# Designing a minibinder against bacterial phosphoribosylglycinamide formyltransferase

The binder covers a surface of bacterial phosphoribosylglycinamide formyltransferase where loops containing glycine and serine meet several helices, mixing nonpolar side chains with positively charged ones. The starting design is a helical minibinder of 63 residues that makes most of its contacts through its second helix. All structures and binding outcomes here are computer predictions, not measurements.

Target sequence: MKNKKKIVVFASGSGSSFENICKKFSKVNFIEITKLYCNNNKAFVIERAKKQGIESFVFQNEDLANKKILMDLQNVNPDLIVLAGFLKKIPADIINKFNKRIINIHPSLLPKYGGNGMYGLKVHEKVIENKEKETGFTIHYVDKNYDEGDIIFQKKLTIKTKNPIELAKEVLKMEHKYYPEIILKCLNEDKS

Starting binder: DDEQIKKLVINTLESFEENGYNKDEFEDDAQYLQELAVLTDSKELQEFILKVIKYMKKKVEEQ

In silico complex, binder last:
């Protein structure tokens, strides 16, 4: 095993998706989760990374504009940048440098309920408010237009609740099932 | 577990108060607390977290 595939993860909160990714890949010896990037020093994901022996880069929101994160990413040189509950916009210089190597998971059937300000529980609130029959999640490449990169995978579910927290739980459970599978597919797909 | 989630919520609120009810900090904290509410099955804990968020929003608005 000479060339491990390196993943980095960006997260903002509890890190349940980060922990799920770590557990799913714990027995996959050609994959290394090299570093966690987190914008919130209060976020529990930092403790999850410490428990897994994974280095975390905790940064201030202003650091998205000052090249500090880009320079650190270039030193790591990851094969894939995985956004998992990351709530800030990835700056264009990072997107340009890591073109087609940044993926995100969004808790709606894009292009519906995407764009600026549509994240977390707000997505599920809006879906219920508009009386949608179906929701789901979308895994996509990140480009400079928030939530508008090429779609990699989508999964639908039927809405059976009027409670946004319960809907969020259902979507998150589906995200946990599929995101590691799609990450692995992205890493195994030959770019040639 | 729910006791850990409750501790994280309280620690977040205490840090927010110590830092002077900062509006930008509130935005990040609110999203984090909403995520914590998704992770529990306890209706009482969910309601507590939503009340904490509402309280924090009110304090930011009073600045």
């Amino acid at each position: 095993m000479k060339n491990k595939k390196k993943i980095v993860v960006f997260a903002s909160g509890s890190g349940s998706s980060f922990e799920n990714i770590c557990k799913k890949f714990s027995k996959v010896n050609f994959i290394e989760i090299t570093k966690l990037y987190c914008n919130n020093n209060k976020a529990f994901v930092i403790e999850r990374a410490k428990k897994q022996g994974i280095e975390s880069f905790v940064f201030q929101n202003e650091d998205l504009a000052n090249k500090k994160i880009l320079m650190d990413l270039q030193n790591v040189n990851p094969d894939l940048i995985v956004l998992a509950g990351f709530l800030k916009k990835i700056p264009a210089d990072i997107i340009n440098k890591f073109n087609k190597r940044i993926i995100n998971i969004h808790p709606s059937l894009l292009p519906k309920y995407g764009g600026n300000g549509m994240y977390g529980l707000k997505v599920h609130e809006k879906v219920i408010e508009n009386k949608e029959k179906e929701t789901g999640f979308t895994i996509h490449y990140v480009d400079k237009n928030y939530d508008e990169g090429d779609i990699i995978f989508q999964k639908k579910l039927t809405i059976k609740t009027k409670n946004p927290i319960e809907l969020a739980k259902e979507v998150l459970k589906m995200e946990h099932k599929y995101y590691p599978e799609i990450i692995l597919k992205c890493l195994n797909e030959d770019k040639s | 577990d729910d006791e850990q989630i409750k501790k994280l919520v309280i620690n977040t609120l205490e840090s927010f108060e110590e830092n002077g009810y900062n509006k930008d900090e509130f935005e990040d904290d609110a999203q984090y607390l909403q995520e914590l509410a998704v992770l529990t099955d306890s209706k009482e804990l969910q309601e507590f977290i939503l009340k904490v968020i509402k309280y924090m929003k009110k304090k930011v608005e009073e600045q």

Each step applies one or more swaps to the best design so far and is compared with that design.

1. Q34→F is predicted to be beneficial. In binder helix 2, the glutamine rests against target L121 alone, whereas the phenylalanine also reaches G120, H124, P164, I165 and A168. The ring probably helps by covering a largely nonpolar patch that a polar amide leaves open. Elsewhere, binder D28 meets target L87 and binder L50 meets target I165, while the links from binder E25 to target K42 and from binder D28 to target N61 disappear. The swap is carried forward.

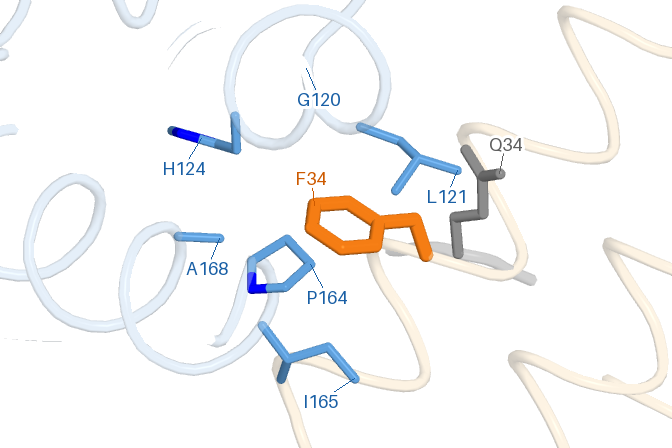
Q34→F beside target G120, L121, H124, I165 and A168, with the old side chain in gray, the new one in orange and target residues in blue. Here and below, any dashes link polar atoms that lie close in one sampled model; a bond that most other predictions lack is treated as absent in the text.

2. A30→V/V38→A/L39→F is predicted to be strongly deleterious. All three positions lie in helix 2. Beforehand, binder V38 lies against target K169 and hydrogen-bonds to it through the backbone. Binder A30 only grazes target Y119 and L121, and binder L39 sits loosely near target S14, S16, R48 and K169. The variant cannot be placed reliably on the target, so there are no new contacts to explain the loss or single out a swap. It is dropped.

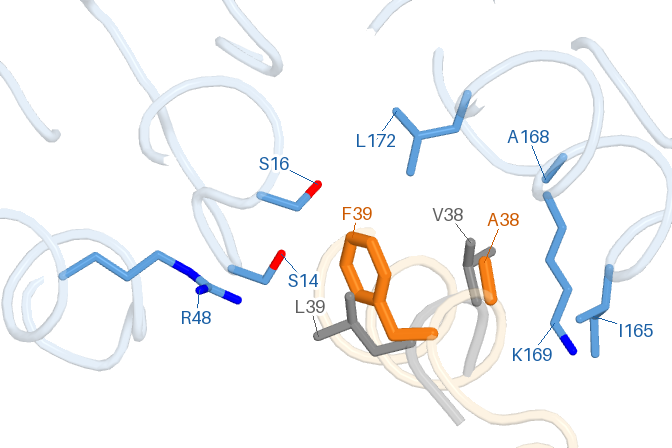
L39→F and V38→A, with target S14, S16, R48, A168 and K169.

3. For Y32→R, the predicted effect is deleterious. The tyrosine in helix 2 sits against target G13 and A43 and hydrogen-bonds to the backbone of K42 and F44. Arginine makes only glancing contact with target S12, G13 and N40. Binder Q4 and L8 also leave target F44, and binder S15 loses its packing against target K42, although binder A30 gains target Y119. A rigid ring with a hydroxyl seems to fit here better than a flexible, positive chain near a target lysine. Y32 stays.

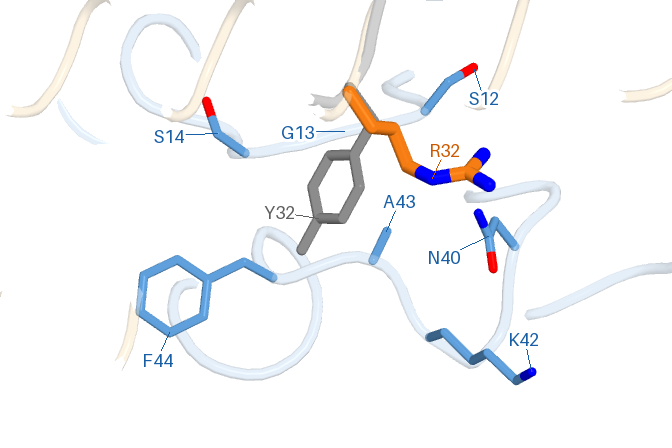
Y32→R among target S12, G13, N40, K42, A43 and F44.

4. S15→L/L36→Y/L39→H comes out as strongly deleterious in the prediction. In helix 1, leucine cannot make the hydrogen bond that binder S15 forms with target K42. In helix 2, the new Y36 only brushes target S14 and F44, while binder H39 gains a hydrogen bond to target S16. Binder Q4 and L8 lose target F44, and the backbone of binder V38 loses its bond to target K169. These scattered losses suggest that the binder sits less well overall, but no single swap can be blamed. None is kept.

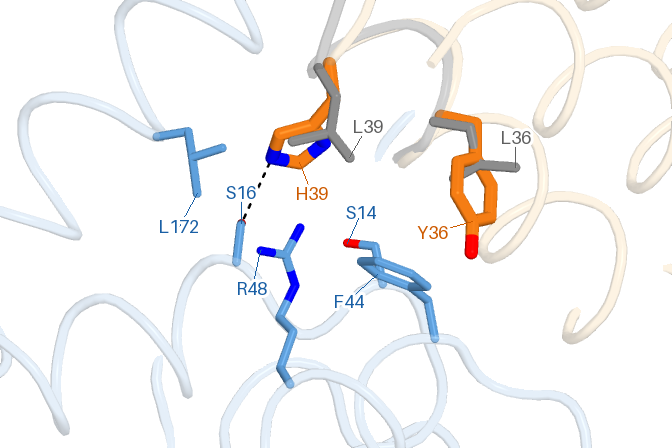
L39→H and L36→Y near target S14, S16, F44 and R48.

5. S15→Y/F34→V/V38→L is predicted to be highly deleterious. Binder Y15 still touches target K42, but without the hydrogen bond. Valine at binder position 34 keeps only L121 from the target patch that the ring covers. Binder L38 spreads across target I165, A168 and K169 but loses the backbone bond to K169, and binder D28 trades target L87 for N61. Reduced nonpolar coverage and the lost bonds are both plausible causes, which this step cannot separate. The best design so far is unchanged.

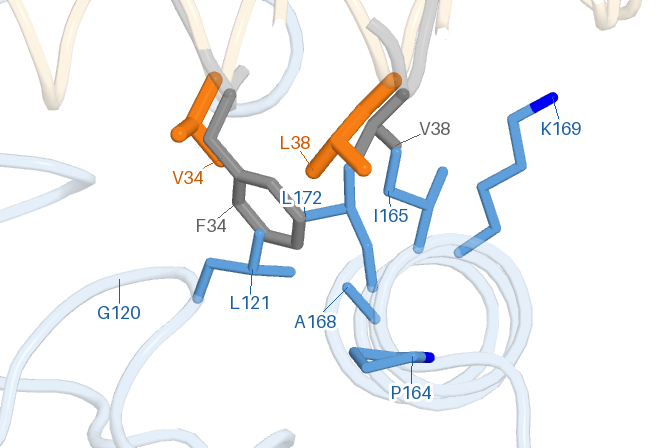
F34→V and V38→L, with target L121, I165, A168 and K169.

6. With L8→F/A30→G/A37→L, the prediction is strongly deleterious. Binder F8 in helix 1 adds target K42 to its contact with F44. In helix 2, G30 has no lasting contact, and L37 touches target I165 just as alanine does. Meanwhile, binder F34 loses target H124 and I165, and binder D28 loses target L87. The leucine may crowd F34, one helical turn away, and glycine may destabilize the helix, though neither effect is isolated. The swaps are discarded.

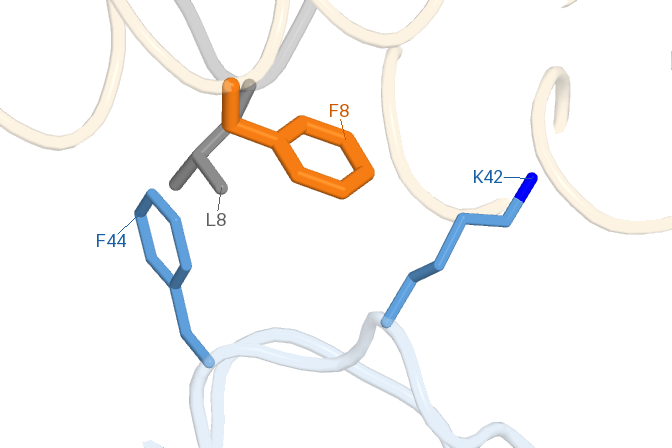
L8→F next to target K42 and F44.

7. S15→H is predicted to be neutral. Histidine in helix 1 stays against target K42 but gives up the serine's hydrogen bond. That bond therefore appears dispensable or easily compensated, and its loss alone is unlikely to explain steps 4 and 5. The best design so far keeps S15.

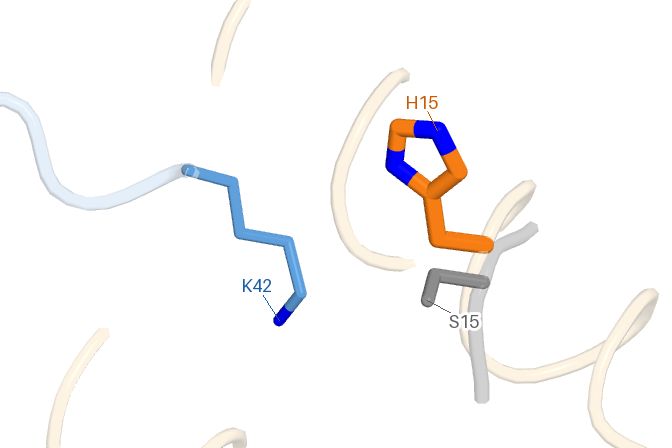
S15→H beside target K42.

8. E27→F/A37→L has a large deleterious effect in the prediction. Binder E27 in helix 2 lies against target Y119, but the phenylalanine finds no stable partner. Binder L37 keeps the contact with target I165. As in step 6, binder F34 loses target H124 and binder D28 loses target L87; binder S15 also loses its packing against target K42. The repeated losses hint that leucine fits poorly at position 37, although other swaps accompany it both times. Neither swap is kept.

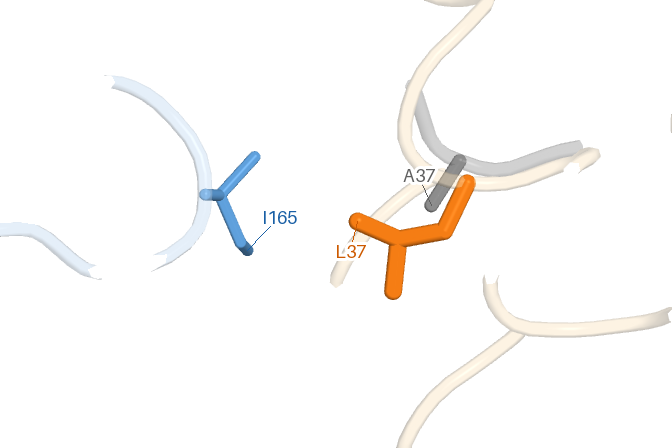
A37→L beside target I165.

9. V38→Y is predicted to be strongly deleterious. Near the end of helix 2, the tyrosine reaches target A168 and L172 but gives up both the packing and the backbone hydrogen bond with K169. The salt bridge from binder K43 to target E166 also goes, as does the packing of binder S15 against target K42. The bulky ring probably keeps this end of the helix from settling beside target K169. V38 stays.

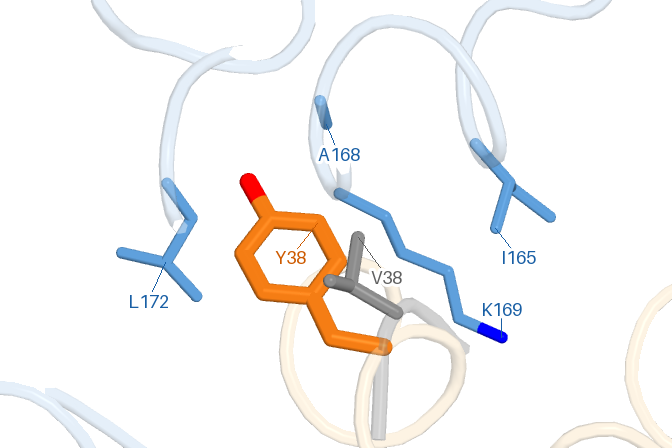
V38→Y, with target I165, A168, K169 and L172.

10. For Q4→I/L39→E, the predicted effect is beneficial. Isoleucine in helix 1 keeps the contact with target F44 and offers that ring a nonpolar partner. At binder position 39, a loosely placed leucine becomes a glutamate that hydrogen-bonds to target S14 and forms a salt bridge with R48. An acid plausibly suits this polar, positive site, but either swap or both could supply the gain. Both are carried forward alongside F34.

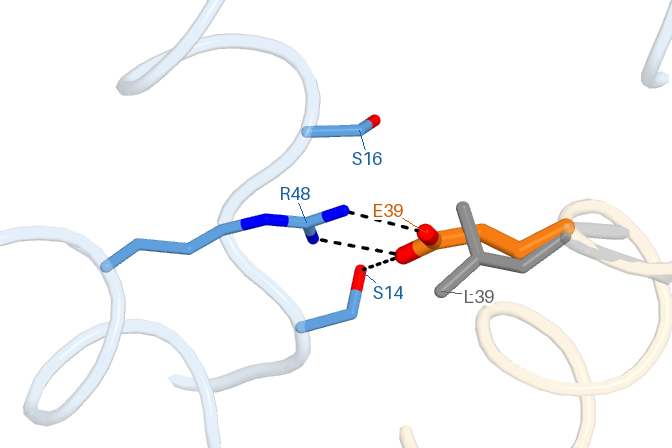
L39→E near target S14, S16 and R48.

11. V38→D/T40→E is predicted to be severely deleterious. Before the swaps, binder V38 and the loop residue T40 both hydrogen-bond to target K169 through their backbones, and the valine also rests against it. The variant has no dependable bound structure, so its contacts offer no explanation. One possibility is that two more acids beside binder E39 and D41 repel their neighbors, while the valine's nonpolar surface is lost. The pair is rejected.

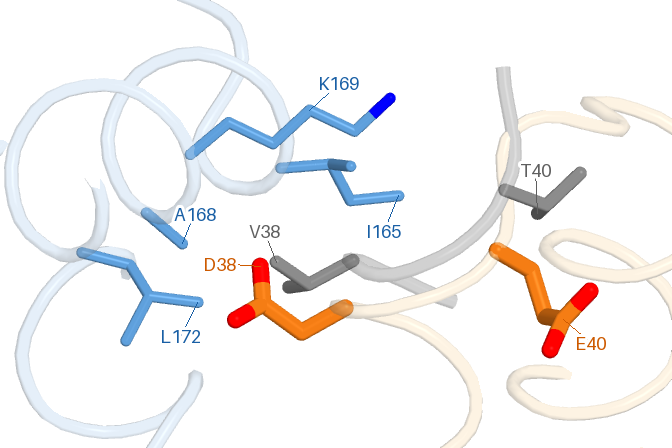
V38→D and T40→E, with target I165, A168, K169 and L172.

12. D41→N comes out as neutral in the prediction. In the loop after helix 2, the aspartate's salt bridge to target K169 becomes a hydrogen bond from asparagine. A polar partner for the lysine seems sufficient here, with or without a charge. D41 is retained.

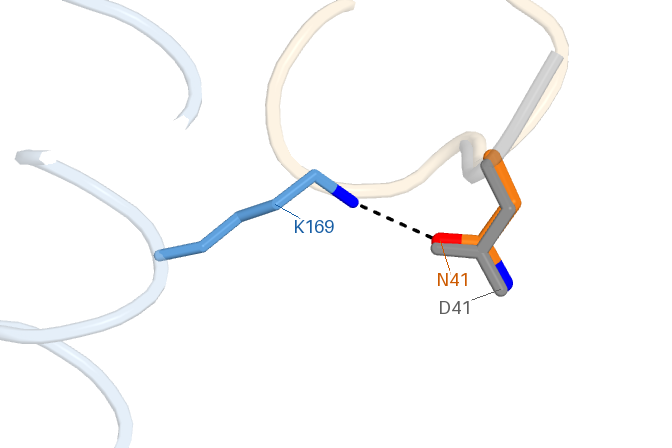
D41→N beside target K169.

13. D1→M/Q31→F/E35→S is predicted to be beneficial. At the binder's N terminus, methionine reaches target F44, where aspartate has no consistent contact. Binder Q31 touches target L87 and Y119 and hydrogen-bonds to the L121 backbone; phenylalanine instead lies against S12, G85, L87 and G120. Serine at binder position 35 preserves the glutamate's hydrogen bonds to the backbone and side chain of target S14. Binder E25 and D29 gain contacts with target K42, and binder D28 exchanges target L87 for N61. Binder E27 loses a salt bridge to target K122, and binder F34 loses target H124. Added nonpolar burial may explain the gain, but the swaps are not tested separately. All three are carried forward.

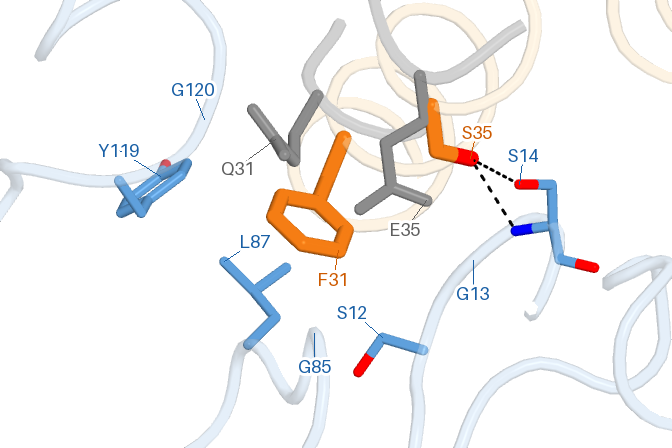
Q31→F and E35→S among target S12, S14, G85, L87, Y119 and G120.

14. With A37→D/E39→S/K43→F, the predicted result is strongly deleterious. Beforehand, binder A37 lightly touches target I165 and K169, binder E39 bonds to target S14 and R48, and K43 in binder helix 3 pairs with target E166. No trustworthy placement emerges for the variant, so the cause is uncertain. Removing the charges behind both salt bridges and putting an acid near nonpolar I165 could each contribute. The swaps are dropped.

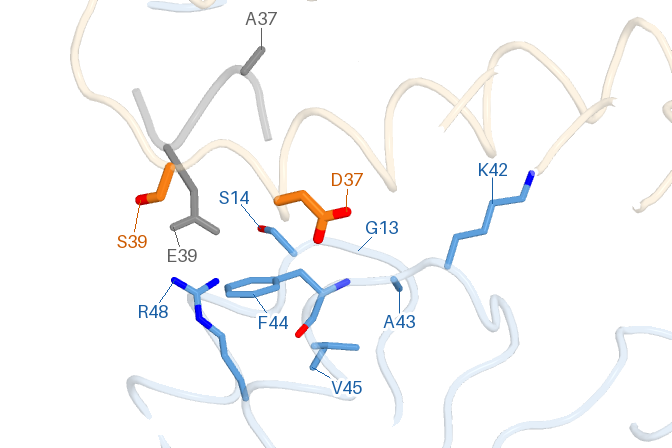
E39→S and A37→D, with the variant overlaid on the earlier design's pose and target S14, K42, F44 and R48 drawn.

15. M1→E/S15→W/F34→Q is predicted to be neutral. Binder E1 loses target F44, while binder W15 makes fuller contact with target K42 than serine does. Binder Q34 gives up target G120 and A168 but keeps L121 and hydrogen-bonds to its backbone. Binder T12, D29 and F31 gain contacts with target K42, N40 and Y119, respectively, while binder E25 loses its salt bridge to K42 and binder D29 its packing there. Given step 1, these gains may offset the loss of the ring, or F34 may matter less in this background. The swaps are not kept.

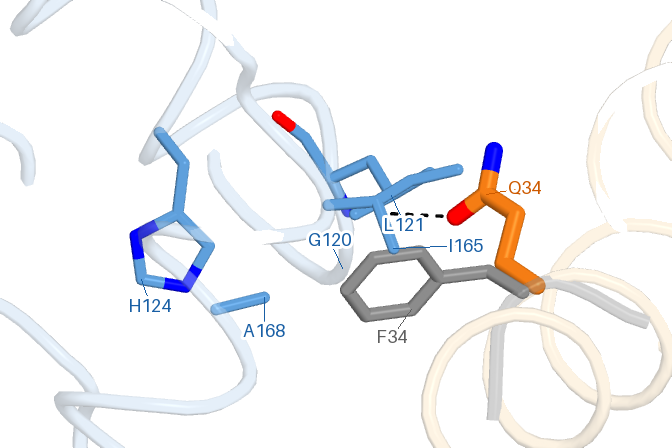
F34→Q, with target G120, L121, H124, I165 and A168.

The best design overall comes from step 13. It carries D1→M/Q4→I/Q31→F/Q34→F/E35→S/L39→E, has a confidently modelled interface, and is predicted to bind far better than the start.

Final binder: MDEIIKKLVINTLESFEENGYNKDEFEDDAFYLFSLAVETDSKELQEFILKVIKYMKKKVEEQ

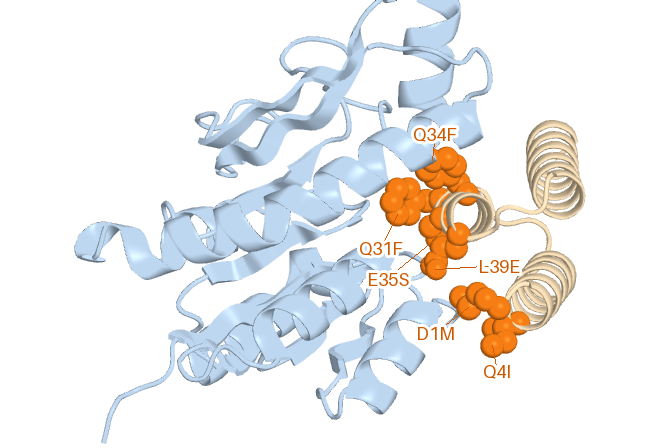
The whole final complex, with the target in pale blue, the binder in pale orange and side chains that differ from the start as orange spheres.

The predictions favor a binder whose second helix carries the interface with aromatic side chains. The clearest evidence supports tyrosine at binder position 32, bonding to the backbone of target K42 and F44, and phenylalanine at 34, against target G120, L121 and A168, although glutamine there is tolerated in one combination. Grouped swaps also support phenylalanine at 31 near target L87, serine at 35 for target S14, glutamate at 39 for target R48, and nonpolar residues at 1 and 4, which join binder L8 around target F44. Valine suits position 38 beside target K169, position 41 accepts aspartate or asparagine, and position 15 appears fairly tolerant.

The predictions disfavor arginine at binder position 32 and tyrosine at 38. Less certainly, because the evidence comes from combined swaps, they also argue against other replacements for V38, leucine or aspartate in place of A37, and extra acids at 38 and 40.